# Tuning a minibinder against an archaeal LSM protein

A tyrosine, just after a run of positively charged residues in an N-terminal loop, is the landmark of this site on an LSM domain-containing protein from Euryarchaeota. Our binder is a 94-residue miniprotein. All structures and effects here come from a computer model's assessment of the interface, not from measurement.

Target: MPAKRKYWDEFERNLGKLVEVHTFDGKVYRGFLSSYEEKHGNIYLERVKEKREIDGEERFEVVEGVGIAFRGHNVTRIIFLER

Starting binder: LKILNIEITVYTPEEVKSDEVLVAVMRVPLEEGTIDIDLYRDGNVGRAAVRFYSKKGELLLLMFVNLRIEDLNDPEKALRRVAKEAIEAIEAHQ

The two are predicted to dock like this:
Amino acid sequence: MPAKRKYWDEFERNLGKLVEVHTFDGKVYRGFLSSYEEKHGNIYLERVKEKREIDGEERFEVVEGVGIAFRGHNVTRIIFLER
Amino acid sequence: LKILNIEITVYTPEEVKSDEVLVAVMRVPLEEGTIDIDLYRDGNVGRAAVRFYSKKGELLLLMFVNLRIEDLNDPEKALRRVAKEAIEAIEAHQ
Repeated sequence: MPAKRKYWDEFERNLGKLVEVHTFDGKVYRGFLSSYEEKHGNIYLERVKEKREIDGEERFEVVEGVGIAFRGHNVTRIIFLER
Repeated sequence: LKILNIEITVYTPEEVKSDEVLVAVMRVPLEEGTIDIDLYRDGNVGRAAVRFYSKKGELLLLMFVNLRIEDLNDPEKALRRVAKEAIEAIEAHQ
């Protein structure tokens, strides 16, 4: 029986890994996938950095705090950076 | 990135008890590898899983894209838009 690729299986397999999250306001974040909530599509990252443009160079700057919860409706893309 | 022949398959919906339903798939062959896209309906939203494989079969990019549920009314159009986003992401993360 061929395995079906379920959407959320990749999230479960990649808990703890570095991901990049894009939001509707055009911001880009990187952090470690702490958890996710399928019902609302919420994504929880730890050790988050936010992409900034400084002197024409793109850099990721530390976001203070334990982490960020992204509400599913605000997320446009999620890219897994570790494979 | 040079796109070769695109393949799209749209599935006839069957009532499925899971929270996610595979709606369509797309394969975008490039000179550098292949982009595979799975398009889902997940409750009130559309979602796409994007996988980019090298010529040797190595997974180089894993990306997920959220879409509006109404985008699924035209699955081929939604897939082509996601493919464009995938190409942009591949170029940005080379």

The binder's fifth strand pairs with the target strand bearing Ile78 and Phe80, while its third and fourth strands meet the loop around target Tyr7. Every change is to the binder, and the starting sequence is our first lead.

## 1. Lysine in place of Glu88

Glu88, in the second helix, grazes target Arg77. From what the model says, lysine here likely has no effect on binding. Lys88 finds no steady partner, suggesting that this charge is peripheral.

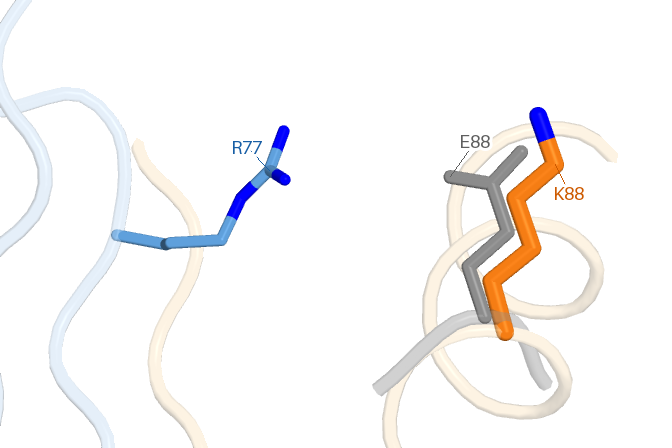
Lysine in place of Glu88 near target Arg77, with the old side chain gray, the new one orange and target residues blue. In every panel, a dashed line is a polar contact in that particular model; only those that persist from model to model count as bonds in the text.

## 2. Tryptophan in place of Tyr40, methionine in place of Val65

Tyr40, in the third strand, hydrogen-bonds to the target's Arg5 backbone and rests against its Tyr7. Val65, in the fifth, skims target Thr76 and Arg77. The variant is predicted to bind about as strongly as the current lead. Trp40 loses the hydrogen bond but lies against target Lys6 and Tyr7, perhaps an even trade; Met65 stays marginal.

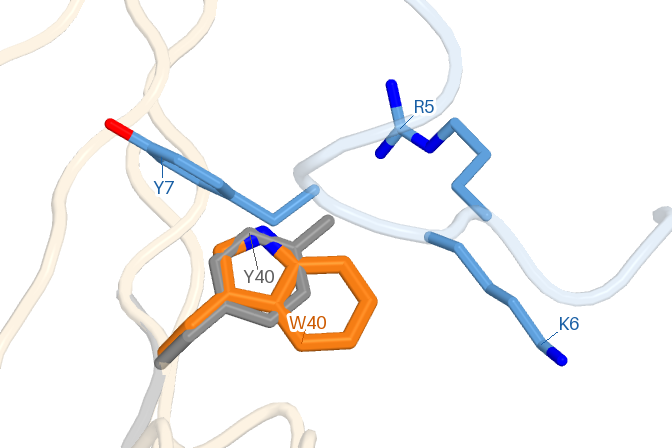
Tryptophan in place of Tyr40, with target Arg5, Lys6 and Tyr7.

## 3. Leucine in place of Ala49

Ala49, in the fourth strand, just reaches target Tyr7. With leucine, the binder is expected to bind about as strongly. Leu49 meets target Glu10, but binder Arg51 loses its salt bridge to that glutamate, possibly cancelling any gain.

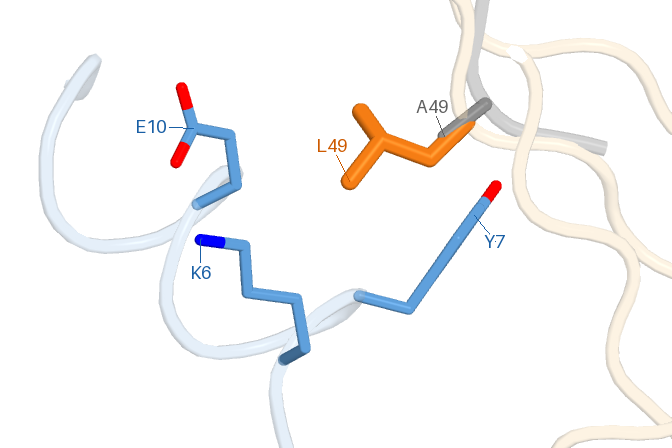
Leucine in place of Ala49, with target Lys6, Tyr7 and Glu10.

## 4. Tyrosine in place of Glu88

We return to the glutamate that grazes target Arg77. Honestly, this mutant looks like a wash in the model. The ring makes no lasting contact, again suggesting a position outside the working interface.

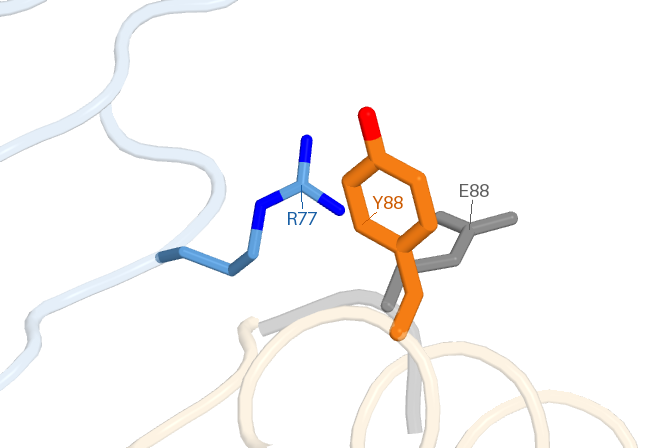
Tyrosine in place of Glu88, near target Arg77.

## 5. Phenylalanine in place of Leu59, isoleucine in place of Leu62

Loop residue Leu59 meets target Arg83 through side chain and backbone. Leu62, in the fifth strand, touches target Glu10 and Phe80 and pairs with the latter's backbone. Together, the changes are predicted to weaken the interaction. Ile62 keeps its contacts, while Phe59 retains only the backbone hydrogen bond. Lost packing may matter, but neither change is isolated.

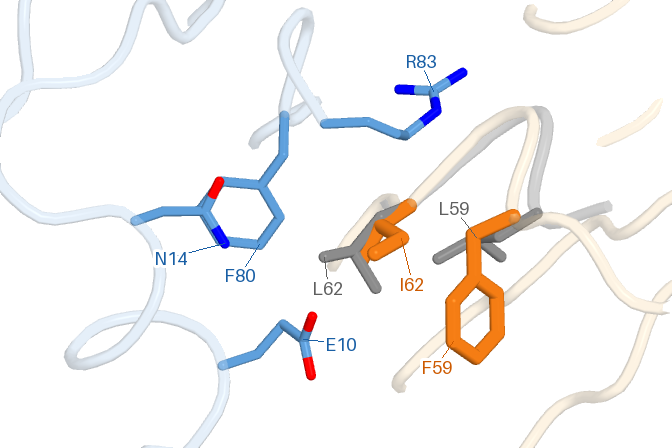
Phenylalanine in place of Leu59 and isoleucine in place of Leu62, with target Glu10, Asn14, Phe80 and Arg83.

## 6. Methionine in place of Leu60

Leu60, in the fifth strand, hydrogen-bonds through its backbone to target Arg83. The model suggests that methionine leaves binding essentially unchanged. Met60 only brushes the arginine, so that bond seems dispensable.

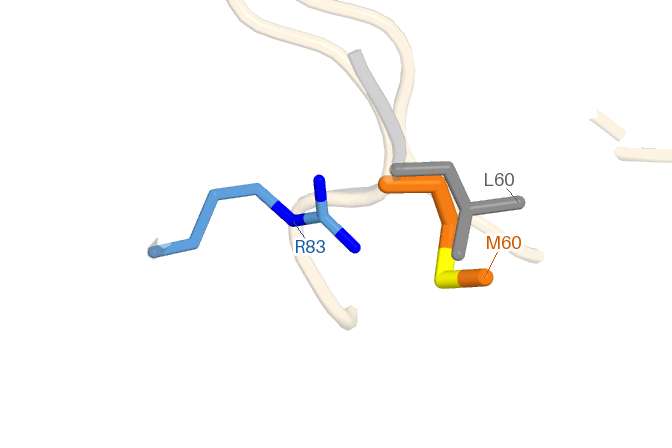
Methionine in place of Leu60, beside target Arg83.

## 7. Tyrosine in place of Met63

Met63, on the same strand, lies against target Ile79. The variant is predicted to bind less strongly than the current lead. Tyr63 still reaches Ile79, but binder His93 loses its hydrogen bond to target Glu20, and binder Leu59 its packing on target Arg83. A rigid ring may fit less easily than flexible methionine.

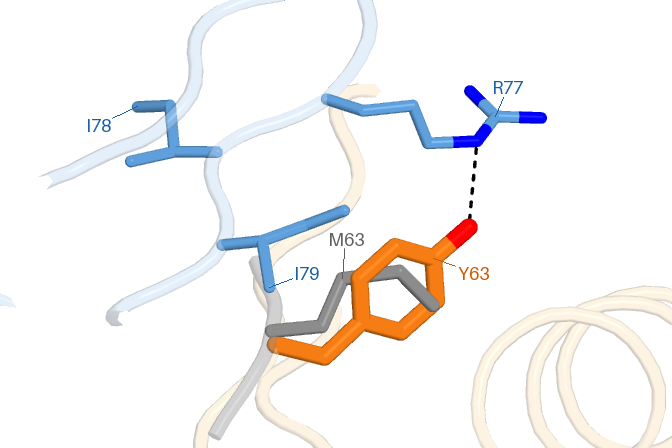
Tyrosine in place of Met63, with target Arg77, Ile78 and Ile79.

## 8. Isoleucine in place of Phe64, valine in place of His93

Phe64, in the fifth strand, sits among target Tyr7, Glu10, Phe11 and Phe80, its backbone paired with Ile78. His93, in the second helix, hydrogen-bonds to target Glu20 and touches Leu81. With both changes, the binder is expected to bind far less strongly. Ile64 keeps the pairing and aromatic neighbors, trading Glu10 for Ile78, while Val93 disengages. Either a poorly fitting branched side chain or the lost helix contacts could be responsible.

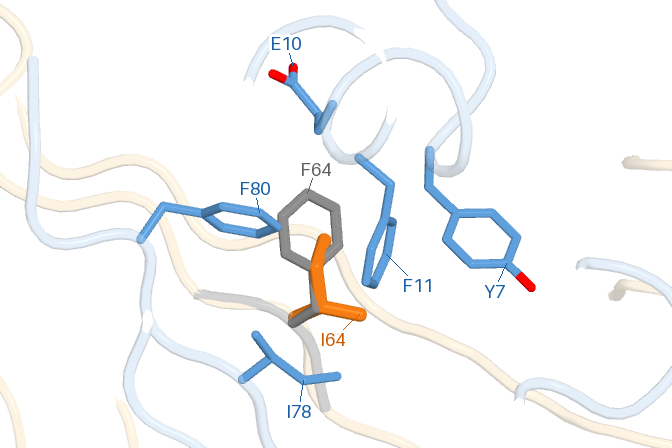
Isoleucine in place of Phe64, with target Tyr7, Glu10, Phe11, Ile78 and Phe80.

## 9. Alanine in place of Leu62

Leu62 contacts target Glu10 and Phe80. In the model, this mutant looks like a step backward. Ala62 holds Phe80 but loses Glu10, and binder Leu59 loses its hydrogen bond to target Arg83. In this setting, alanine may be too short to bridge the gap.

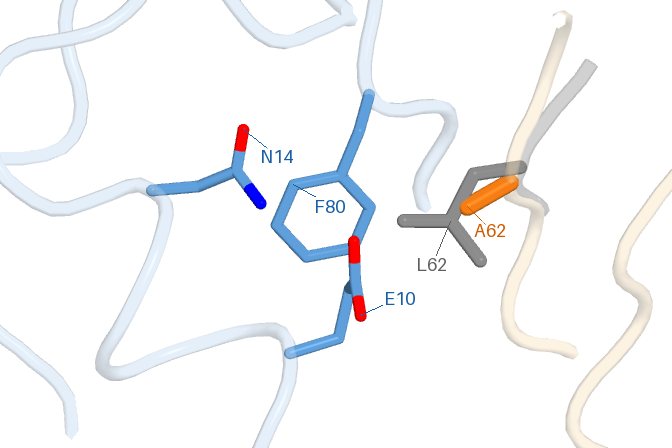
Alanine in place of Leu62, with target Glu10, Asn14 and Phe80.

## 10. Aspartate in place of Glu85

Glu85, in the second helix, forms a salt bridge with target Arg77. The thing to know about aspartate is that it leaves the predicted interaction about the same. The shorter acid still makes the bridge, so exact length seems unimportant.

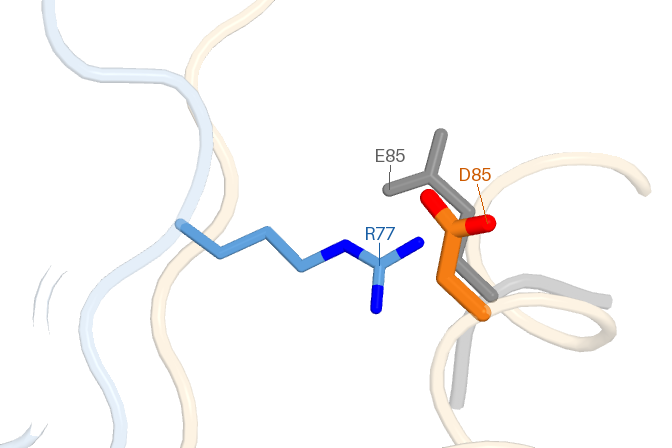
Aspartate in place of Glu85, beside target Arg77.

## 11. Glycine in place of Phe64

The Phe64 ring contacts target Tyr7, Glu10, Phe11 and Phe80. From what the model says, glycine here likely enhances binding, and this design becomes the current lead.

Gly64 keeps only the backbone pairing with target Ile78. Binder Met63 now reaches target Arg77, and binder Glu58 forms a salt bridge with target Arg83, although binder His93 loses its hydrogen bond. Removing bulk may let the strands settle together, which would also fit the result with isoleucine. A side chain with many neighbors can be crowding them.

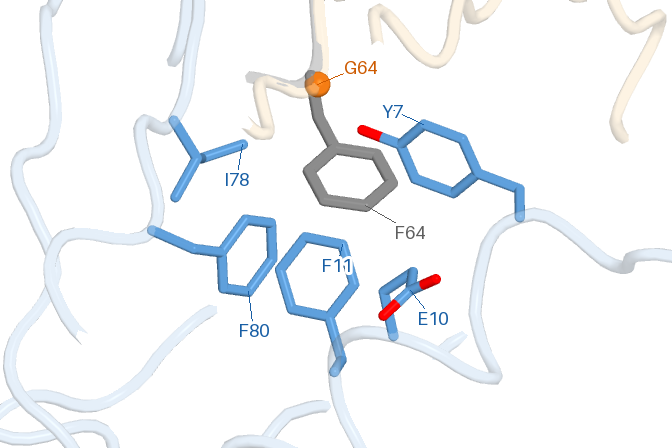
Glycine in place of Phe64, with target Tyr7, Glu10, Phe11, Ile78 and Phe80.

## 12. Asparagine in place of Val21, alanine in place of Leu62

Loop residue Val21 has no steady target contact; Leu62 touches target Glu10 and Phe80. This variant is predicted to bind more strongly and takes over as the current lead, carrying both changes alongside Gly64.

Asn21 stays clear of the target, but Ala62 reaches both Glu10 and Phe80. Binder Ala49 and Leu61 gain packing on target Tyr7 and Ile79, respectively, while binder Glu20 leaves Tyr7. Alanine was unfavorable alongside Phe64, so glycine may permit a closer fit that suits it. An indirect contribution from Asn21 remains possible.

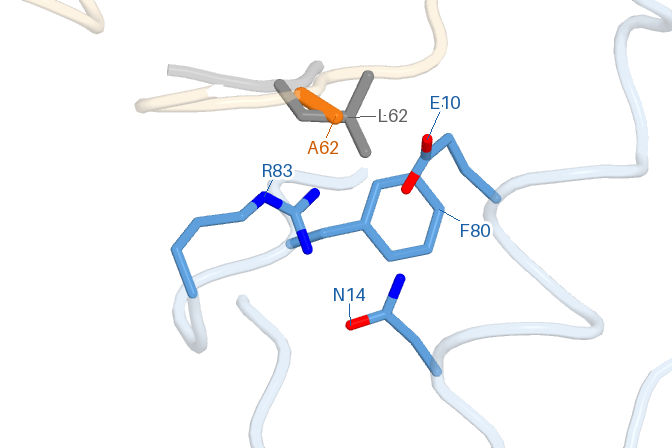
Alanine in place of Leu62, with target Glu10, Asn14, Phe80 and Arg83.

## 13. Valine in place of Arg47, lysine in place of Glu85

Arg47, in the fourth strand, lies against target Tyr7 and Trp8, while Glu85 pairs with target Arg77. With these changes, the binder is expected to bind far less strongly. The model finds no reliable arrangement for the complex. Valine lacks arginine's reach across aromatic rings, and lysine could repel Arg77, but we cannot apportion blame.

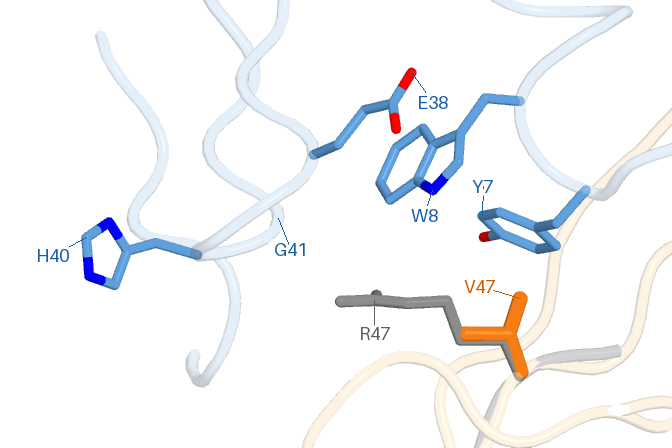
Valine in place of Arg47, overlaid on the earlier design's pose, with target Tyr7, Trp8, Glu38, His40 and Gly41.

## 14. Glutamate in place of Ala89

Ala89, in the second helix, skims target Ile79. Honestly, the prediction looks like a wash. Glu89 contacts Ile79 and forms a salt bridge with target Arg77, but also approaches target Glu20, so repulsion may offset attraction.

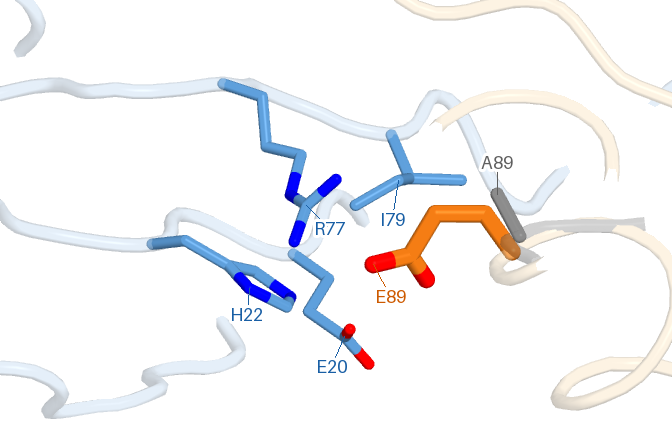
Glutamate in place of Ala89, with target Glu20, His22, Arg77 and Ile79.

## 15. Glutamate in place of Asp19

Loop residue Asp19 has no lasting target contact. The change is predicted to leave the interaction alone. Glu19 keeps the charge and likewise finds no partner.

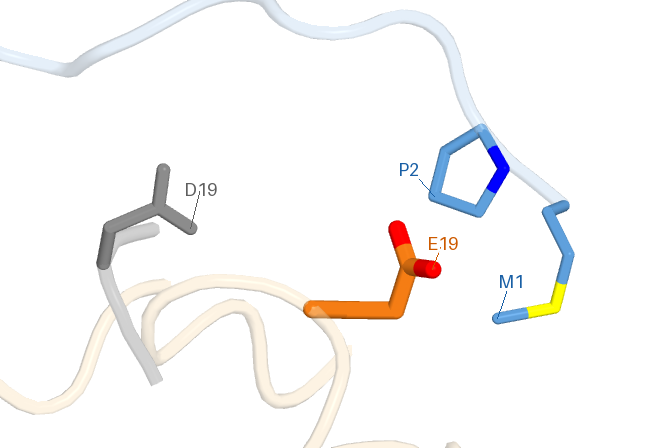
Glutamate in place of Asp19, with the old binder overlaid on the new pose, near target Met1 and Pro2.

## 16. Leucine in place of Ala49

In the current lead, Ala49 rests against target Tyr7. The model indicates that leucine likely makes no difference to binding. Leu49 adds target Lys6 and Glu10, but binder Asp38 and Tyr40 lose their bonds to target Arg5. Again, bulk here seems to exchange one contact for another.

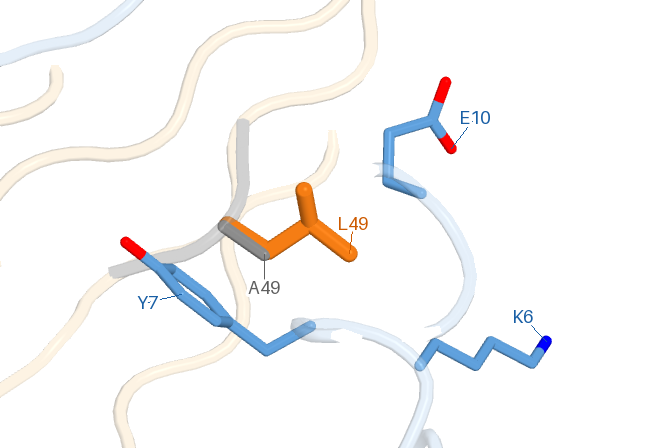
Leucine in place of Ala49, with target Lys6, Tyr7 and Glu10.

## 17. Isoleucine in place of Tyr53, tryptophan in place of His93

Tyr53, in the fourth strand, has no steady partner. His93 again hydrogen-bonds to target Glu20 and touches Ile79 and Leu81. The variant is predicted to bind about as strongly as the current lead. Ile53 stays clear and Trp93 merely brushes Leu81, while binder Asp19 picks up target Pro2 and Ala3. The histidine's contacts appear replaceable here.

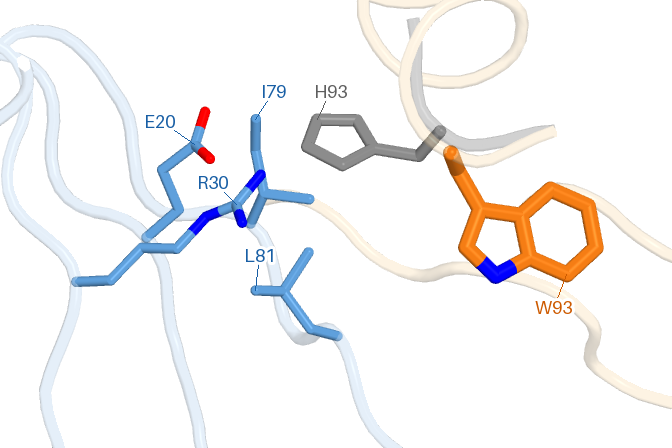
Tryptophan in place of His93, with target Glu20, Arg30, Ile79 and Leu81.

## 18. Serine in place of Val65

Val65 lightly touches target Tyr7, Thr76 and Arg77. With serine, the binder is expected to bind about as strongly. Ser65 stays equally marginal, and binder Glu85 loses its salt bridge, suggesting that the bridge is not essential.

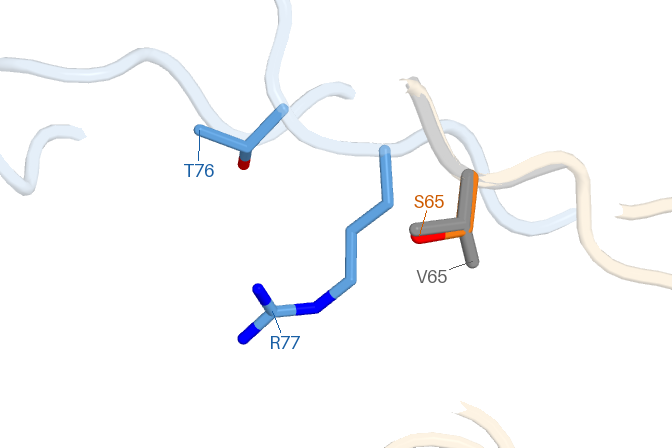
Serine in place of Val65, with target Thr76 and Arg77.

## What this target wants

The best overall is design 12, with Asn21, Ala62 and Gly64. Its interface is modelled with confidence, and it is predicted to bind far more strongly than the starting binder.

Final binder: LKILNIEITVYTPEEVKSDENLVAVMRVPLEEGTIDIDLYRDGNVGRAAVRFYSKKGELLLAMGVNLRIEDLNDPEKALRRVAKEAIEAIEAHQ

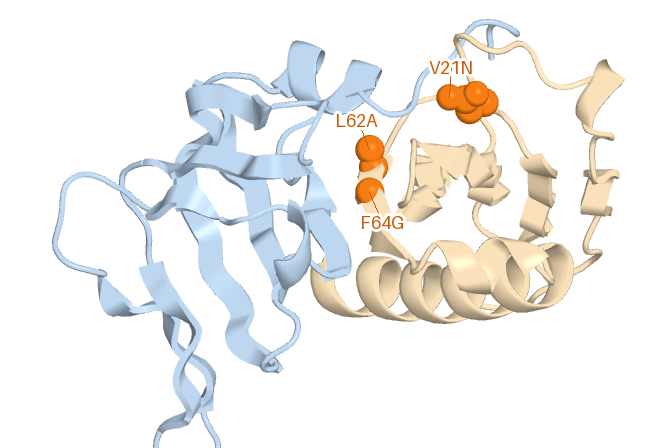
The final complex, with the target pale blue, the binder pale orange and side chains that differ from the start as orange spheres.

The predictions favor close strand pairing, with binder positions 62, 64 and 66 hydrogen-bonded to the backbone of target Phe80, Ile78 and Thr76. They favor glycine at 64 and, in the company of Gly64 and Asn21, alanine at 62. Binder Leu61 and the flexible Met63 supply nonpolar cover for target Ile79.

At the target's N-terminal end, the favored design uses an aromatic residue at 40 and a long arginine at 47 against target Tyr7. Binder Asp38 and Arg51 complement the charges of target Arg5 and Glu10. Either acid serves at 85, facing target Arg77, while the changes tried at binder positions 19, 49, 65, 88 and 89 offer no predicted gain.

The predictions argue against bulk at 64, tyrosine at 63, and alanine at 62 while Phe64 remains. They also disfavor the combinations of Phe59 with Ile62, Ile64 with Val93, and Val47 with Lys85.